# Fitting a nanobody to an acidic, partly greasy surface

A protein surface that mixes carboxylates with hydrocarbon sets a binder two tasks. Acidic side chains need water or polar partners, while the nonpolar ones between them favor being covered. The largely helical site considered here, on a P-II family nitrogen regulator from Mycoplasmatota, poses both at once.

All structures and outcomes below come from a structure prediction model rather than measurement, so real binding may differ.

Target sequence: MVNLVIVLNKQEYLDDILTVLVENNVKGATIIDSQGMGSAIVSGDYRNIPLFGSLRNIIHDKHPYSKTIFTVVKEEIVEDLIKAIKDIFPEKKPGIGFMFTMPVNNIYLLDK

Starting nanobody: EVQLVESGGGLVQAGGSLRLSCVASGITSESVRMAWYRQPPGNERDWVATINLFGTRYADSVKGRFTVSRDNAKNTLYLQMNSLEPEDTATYYCWDQKNKIWGQGTLVTVSS

The two are predicted to dock like this:
Amino acid sequence: MVNLVIVLNKQEYLDDILTVLVENNVKGATIIDSQGMGSAIVSGDYRNIPLFGSLRNIIHDKHPYSKTIFTVVKEEIVEDLIKAIKDIFPEKKPGIGFMFTMPVNNIYLLDK
Amino acid sequence: EVQLVESGGGLVQAGGSLRLSCVASGITSESVRMAWYRQPPGNERDWVATINLFGTRYADSVKGRFTVSRDNAKNTLYLQMNSLEPEDTATYYCWDQKNKIWGQGTLVTVSS
């Protein structure tokens, strides 16, 4: 089993992602509100922060908050699931987000 | 075999309305990820609207004027186009995002 983590900065795509999960028989996912470093810097009162190249790009980003989605799936489906999620988005559009996987050793259900 | 068939295109005056239909059959009749694209003369295909399990999403250029809907009993996807402008002139395509199947297109011409 692996934990698939999706950091989605373009929140309008949340329904598209959930649709792909349902289509691939994913039984559940956890959705949390999250904030990236760039959004935290812009929303804070840090007028004296020095700006460098890559940090400057982060600060000019217009998506202050994100959704972080995680779901535990079987290893055999995770690559197909990642491909299906990537197919949602226009090629080479910046600022959509990213995904990563983490191994899951054991799962303990609270109702069993 | 052809699995998506668009219809309802034609010539309409600016400010007018038109409803396009996309009849799905075979594997496309069960798809929950459908979209409309359009290809203006001499240009590439542009995304117009998406419908999925949880909602709809629209390109900024058509927001408020176009509405996507679905009749599952008829396996038909609709695009209601209101307040048409000459810039809306294009061949309109139905897209099954899950199965990666295009329809054949229906031409819409908006005269001034």

Numbering runs sequentially along each chain, not by an antibody scheme. Every substitution is in the nanobody, and each round is built on and compared with the reference, the best design so far.

## Round 1: What do p.Arg33Lys and p.Phe54Ser do together?

Arg33 in CDR1 forms a salt bridge with the target's Glu23 and lies against its Thr19 and Val20. Phe54 in CDR2 covers target Asp15, Leu18 and Thr19.

Prediction: The pair scores far below the starting design.

The model finds no reliable pose. Lysine keeps the charge but lacks arginine's flat guanidinium group, and serine gives up a whole ring. Either loss could matter.

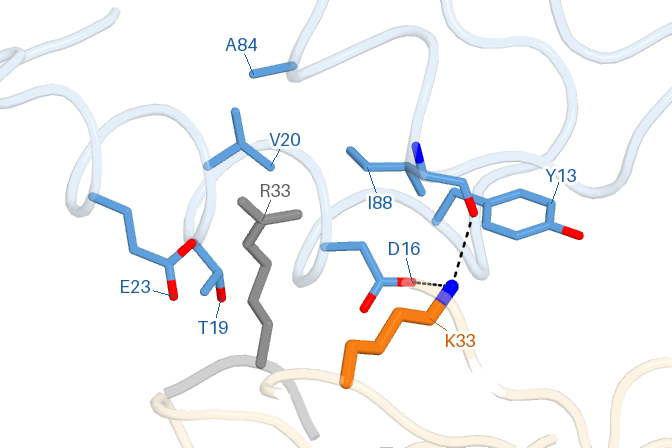
The p.Arg33Lys site near target Thr19, Val20 and Glu23, with the old side chain gray, the new one orange and target residues blue. Throughout, dashed lines are the polar contacts of just the one model drawn; the discussion ignores those that don't recur across predictions.

## Round 2: How does p.Phe54Ala fare alone?

This substitution trims the ring over target Asp15, Leu18 and Thr19 to a methyl group.

Prediction: The modelled interaction gets weaker.

The placement is again uncertain. With only one change, the result points to Phe54, probably because alanine cannot cover the same surface.

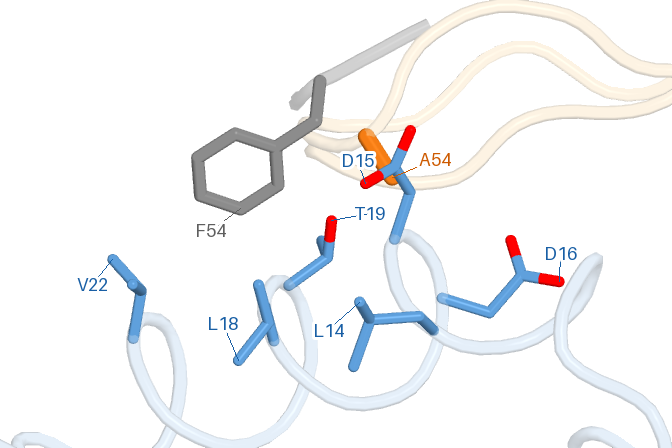
The p.Phe54Ala variant laid onto the earlier pose, near target Asp15, Leu18 and Thr19.

## Round 3: What follows from p.Arg33Tyr?

A neutral aromatic replaces the arginine that pairs with target Glu23.

Prediction: The change is tolerated, scoring about level with the reference, which stays in place.

Tyr33 touches target Asp16, Thr19, Val20 and Ile88, and has a backbone hydrogen bond with Glu23. The nanobody's Tyr37 picks up target Pro90, while Phe54 loses target Thr19. Broader packing seems to offset the missing salt bridge.

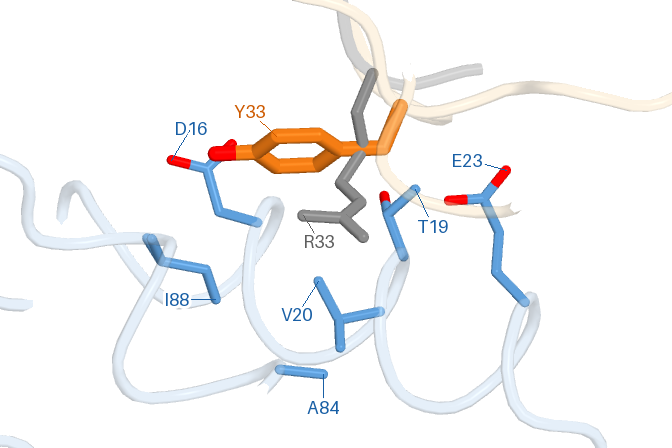
The p.Arg33Tyr site with target Asp16, Thr19, Val20, Glu23 and Ile88.

## Round 4: What is the effect of p.Lys98Thr?

Lys98 in CDR3 rests against the target's Glu23, without a salt bridge.

Prediction: By the model, this variant is less likely to bind.

No dependable pose emerges. Threonine is short and neutral, so it may sacrifice both reach and general attraction to the acidic helix.

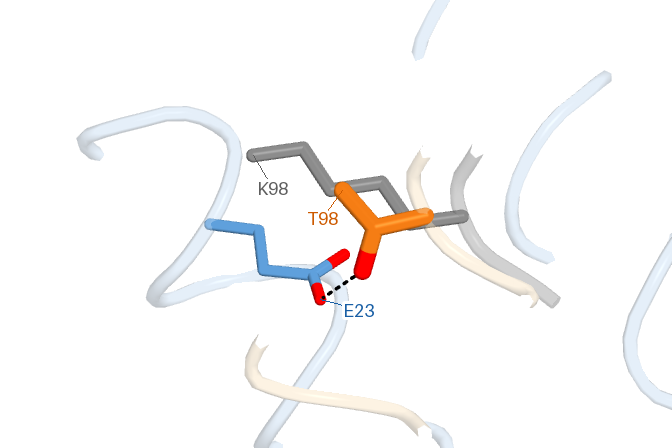
The p.Lys98Thr site and target Glu23.

## Round 5: How do p.Leu53Lys and p.Arg57Asn combine?

Both lie in CDR2. Leu53 sits on target Thr19 and Val22, with a backbone hydrogen bond to Thr19. Arg57 touches target Glu12 and Tyr13 and forms a salt bridge with Asp16.

Prediction: This design scores below the reference.

The model cannot place it with confidence. Putting charge on a nonpolar patch and removing a salt bridge are both plausible costs, and the pair does not separate them.

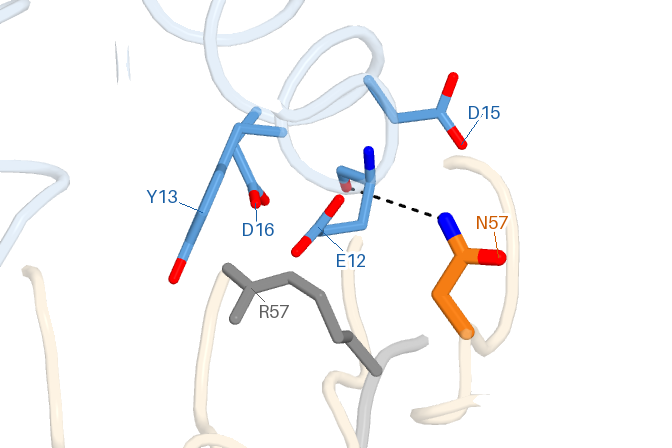
The p.Arg57Asn site with target Glu12, Tyr13 and Asp16.

## Round 6: What happens with p.Arg33Phe and p.Lys100Arg?

Arg33 still pairs with target Glu23. Lys100 in CDR3 has its own salt bridge, to target Asp87 on a second helix.

Prediction: The combination is advantageous and becomes the reference.

Phe33 contacts target Asp16, Thr19, Val20 and Ile88, much as tyrosine does. Arg100 keeps the Asp87 bridge, although it approaches the target's like-charged Lys83. Again Tyr37 gains target Pro90 and Phe54 loses target Thr19. A ring between the helices and a broader cationic group may both help, but neither is isolated.

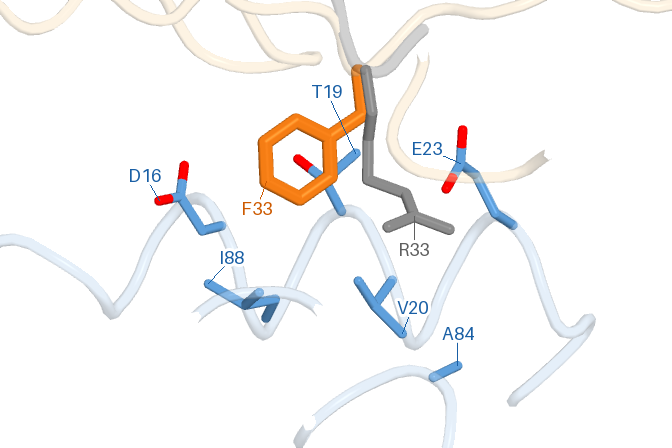
The p.Arg33Phe site with target Asp16, Thr19, Val20 and Ile88.

## Round 7: Where do p.Val32Leu and p.Gln97Leu lead?

Val32 in CDR1 touches target Glu23, and Gln97 in CDR3 touches target Ile88.

Prediction: The modelled interaction gets much stronger, and both leucines carry forward.

Leu32 adds target Val22 and a backbone hydrogen bond with Glu23. Leu97 spans both target helices, meeting Val20, Ala84, Asp87 and Ile88, while Phe33 loses touch with target Thr19. Covering that mostly nonpolar patch with hydrocarbon instead of an amide is an attractive explanation, though the credit belongs to the pair.

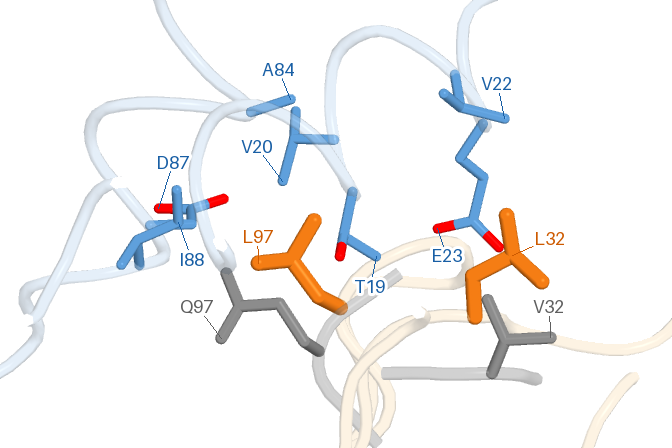
The p.Val32Leu and p.Gln97Leu sites with target Val20, Val22, Glu23, Ala84, Asp87 and Ile88.

## Round 8: What does p.Glu30Met change?

Glu30 in CDR1 only grazes the target's Glu23.

Prediction: The variant scores above the reference and replaces it.

Met30 is just as peripheral, but neighboring Ser31 gains a hydrogen bond to target Glu23. Removing a negative charge near an acidic surface may help the loop settle, although the contacts at position 30 explain little.

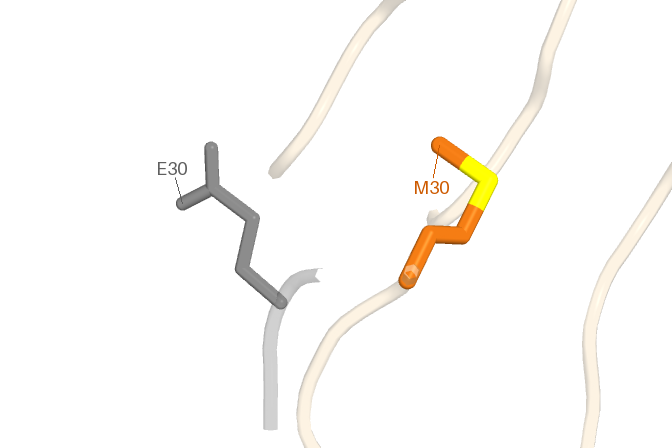
The p.Glu30Met site, with no target residue close enough to be drawn.

## Round 9: How does the design respond to p.Phe33Ala and p.Arg100Leu?

In the current reference, Phe33 lies against target Asp16 and Ile88, and Arg100 pairs with target Asp87.

Prediction: The pair is severely damaging.

No trustworthy pose remains. Losing a space-filling ring and a salt bridge together probably removes too much support.

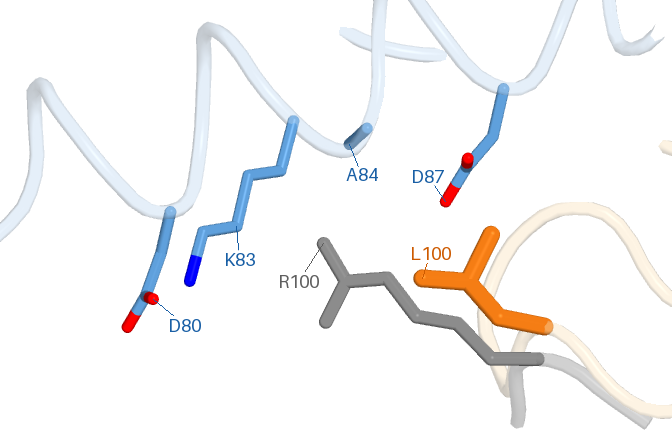
The p.Arg100Leu site, with the variant laid onto the earlier pose near target Lys83 and Asp87.

## Round 10: What comes of p.Leu32Arg and p.Leu53Tyr?

Leu32 contacts target Glu23, including a backbone hydrogen bond. Leu53 covers target Thr19 and Val22.

Prediction: The model makes binding far less likely.

Both backbone hydrogen bonds survive, but Arg32 forms no salt bridge with target Glu23, and Tyr53 loses target Val22. An unpaired charge and a poorer fit may contribute, though these modest contact changes hardly explain so large a drop.

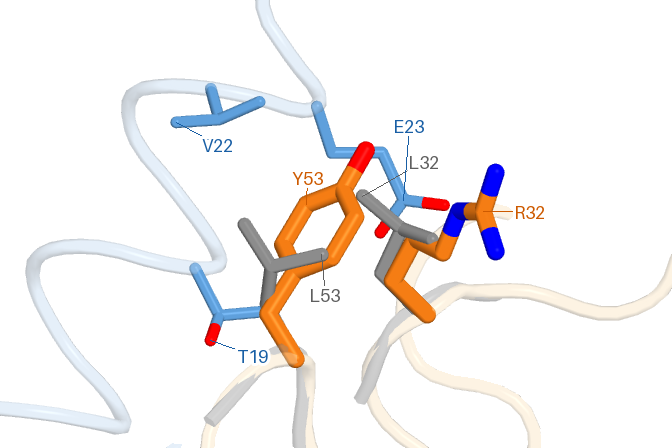
The p.Leu32Arg and p.Leu53Tyr sites with target Thr19, Val22 and Glu23.

## Round 11: What does p.Phe54Ser do by itself?

Phe54 now rests on target Asp15 and Leu18.

Prediction: The serine variant scores below the reference.

Ser54 makes a hydrogen bond to target Asp15 but does not reach Leu18. Together with the alanine result, this suggests that nonpolar coverage is worth more here than an added polar contact.

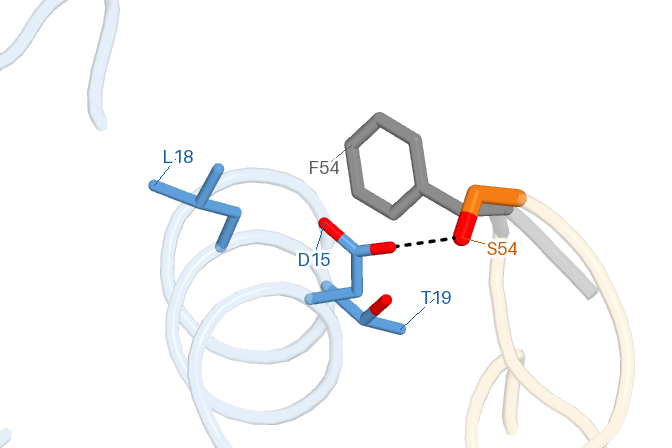
The p.Phe54Ser site with target Asp15, Leu18 and Thr19.

## Round 12: How do p.Arg57Ala and p.Lys98Tyr fare?

Arg57 pairs with target Asp16, touches Glu12 and Tyr13, and donates a hydrogen bond to the Glu12 backbone. Lys98 leans on target Glu23.

Prediction: The modelled interaction weakens.

Tyr98 still touches target Glu23, whereas Ala57 has no lasting contact. The lost arginine network is the visible cost, but both changes remove positive charge facing an acidic helix.

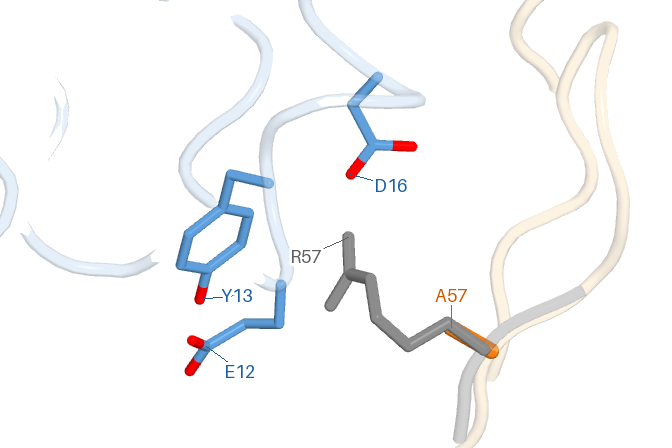
The p.Arg57Ala site with target Glu12, Tyr13 and Asp16.

## Round 13: What results from p.Leu32Asn and p.Arg57Ile?

Leu32 sits at target Glu23, while Arg57 engages target Glu12, Tyr13 and Asp16 at the helix's other end.

Prediction: The design falls far below the reference.

Asn32 retains the contacts with target Glu23, but Ile57 merely brushes target Glu12 and Asp16. In the framework, Trp47 gains target Pro90 and Asp46 moves clear of target Glu91. Those apparent benefits seem outweighed by the missing salt bridge, a more polar position 32, or both.

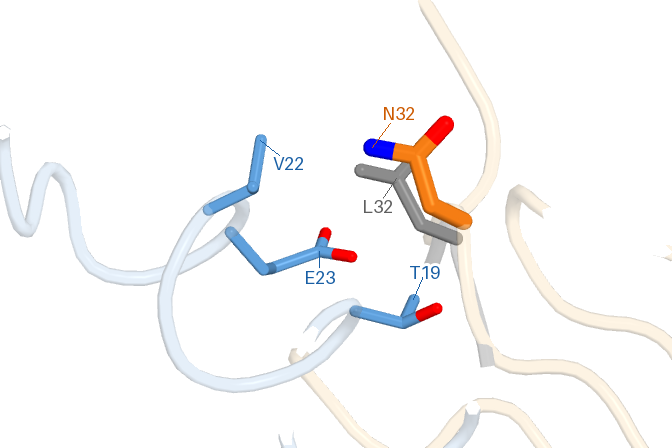
The p.Leu32Asn site with target Thr19, Val22 and Glu23.

## Round 14: What do p.Met30Lys and p.Leu32Tyr bring?

Both CDR1 residues face target Glu23, Met30 marginally and Leu32 directly.

Prediction: Binding becomes less likely in the model.

Lys30 finds no steady partner. Tyr32 keeps its hold on target Glu23 and adds Val22, and Phe33 gains a backbone hydrogen bond with the same glutamate, but Lys98 loses contact with it. The larger ring may rearrange this crowded spot, though the lysine at 30 could also be responsible.

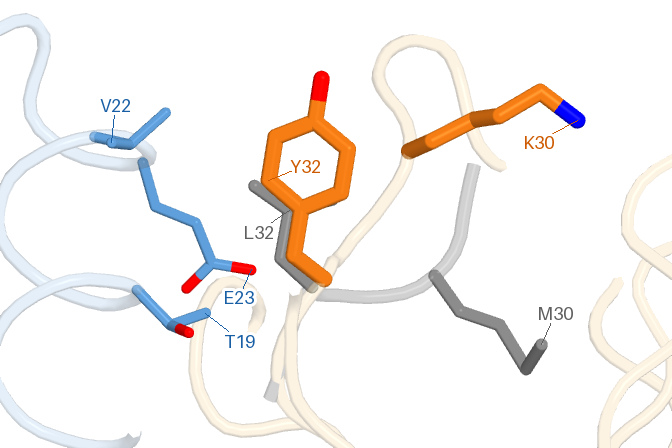
The p.Met30Lys and p.Leu32Tyr sites with target Thr19, Val22 and Glu23.

## Round 15: How do p.Leu32Ile and p.Leu53Met compare with two leucines?

These changes preserve nonpolar character where Leu32 meets target Glu23 and Leu53 meets target Thr19 and Val22.

Prediction: The pair is damaging.

The existing contacts persist, and Ile32 even adds target Thr19, so contacts do not explain the result. Isoleucine's different branching or methionine's flexibility might be the cost.

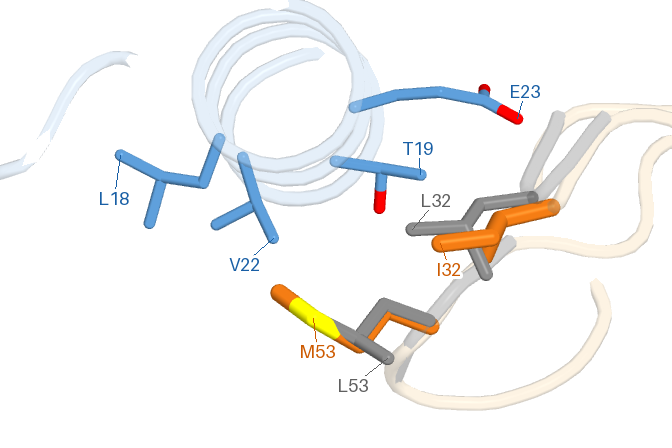
The p.Leu32Ile and p.Leu53Met sites with target Thr19, Val22 and Glu23.

## Round 16: What is the outcome of p.Trp95Lys and p.Arg100Tyr?

Trp95 in CDR3 just skims target Asp87, the salt-bridge partner of Arg100.

Prediction: The modelled interaction gets much weaker.

Lys95 has no stable contact, and Tyr100 touches target Asp87 without pairing charges. Phe33 gains target Thr19, Val20 and Glu23, but Ser31 loses its hydrogen bond and Tyr37 leaves target Pro90. This suggests a shifted pose, perhaps from losing the bridge or the tryptophan's support for the loop.

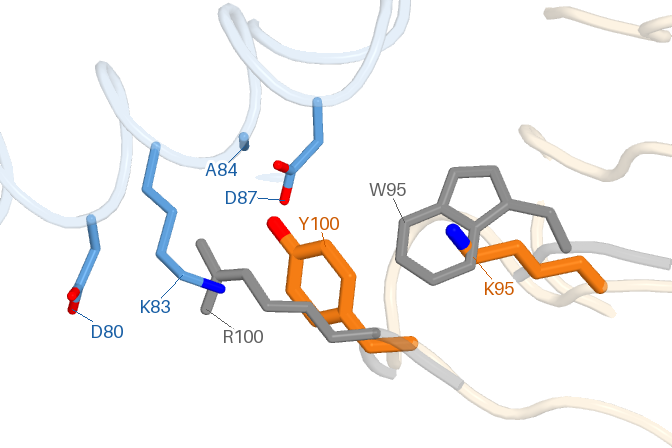
The p.Trp95Lys and p.Arg100Tyr sites with target Lys83, Ala84 and Asp87.

## Round 17: What happens with p.Trp95His and p.Lys98His?

Trp95 lies at the fringe of target Asp87, and Lys98 contacts target Glu23.

Prediction: This variant scores far below the reference.

Its pose is unresolved. Histidine is smaller than tryptophan and mostly uncharged at neutral pH, so it may replace neither the bulk at 95 nor the charge at 98.

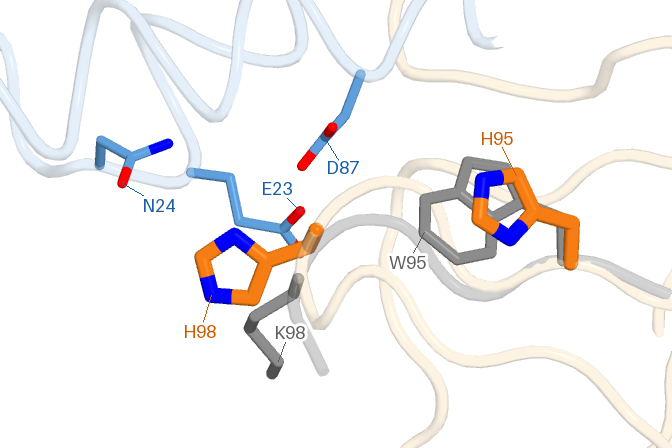
The p.Trp95His and p.Lys98His variant laid onto the earlier pose, near target Glu23 and Asp87.

## Round 18: How do p.Phe33Trp and p.Asn52Val work together?

Phe33 touches target Asp16 and Ile88. Asn52 in CDR2 hydrogen-bonds to that same Asp16 and lies against target Asp15 and Thr19.

Prediction: By the model, binding is less likely.

Trp33 keeps both contacts and gains a hydrogen bond to target Asp16, while Val52 stays in contact but loses its own. Leu97 also loses target Val20. The larger ring may crowd that leucine, or valine may suit its acidic neighbors poorly.

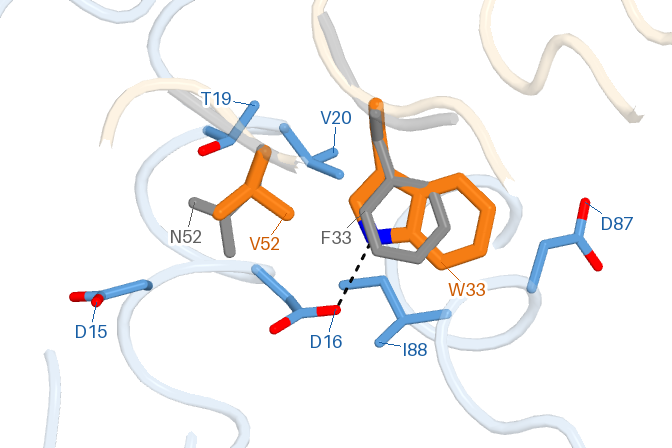
The p.Phe33Trp and p.Asn52Val sites with target Asp15, Asp16, Thr19, Val20 and Ile88.

## The resulting design

The best design is the reference from round 8, carrying p.Glu30Met, p.Val32Leu, p.Arg33Phe, p.Gln97Leu and p.Lys100Arg. It scores far above the start, with a confidently predicted interface.

Final nanobody: EVQLVESGGGLVQAGGSLRLSCVASGITSMSLFMAWYRQPPGNERDWVATINLFGTRYADSVKGRFTVSRDNAKNTLYLQMNSLEPEDTATYYCWDLKNRIWGQGTLVTVSS

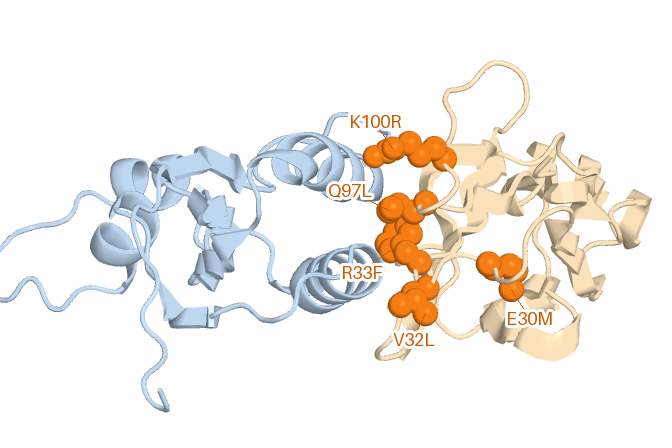
The whole final complex, with the target pale blue, the nanobody pale orange and side chains that differ from the start as orange spheres.

## What this target wants

The predictions favor a nonpolar center. Nanobody Leu97 covers target Val20, Ala84 and Ile88, with the Phe33 ring alongside on Ile88. Along the first helix, Leu53 covers target Val22 and Phe54 covers target Leu18. Leucine is also the favored residue at 32, although its alternatives appear only in pairs.

Around that center, the model favors well-placed partners for the target's acids: Arg57 and Asn52 for Asp16, Arg100 for Asp87, and Ser31, Lys98 and the backbone of residue 32 for Glu23. Framework Tyr37, Trp47 and Trp102 extend the interface onto the target's Pro90 and Glu91.

The clearest things to avoid, each predicted from a single substitution, are a small residue at 54, threonine at 98 and glutamate at 30. Paired changes also argue against removing the arginines at 57 and 100 or replacing Trp95. Extra positive charge is no general remedy: designs that add it at 30, 32, 53 or 95 all score lower, and the favored design does without the original salt bridge at 33.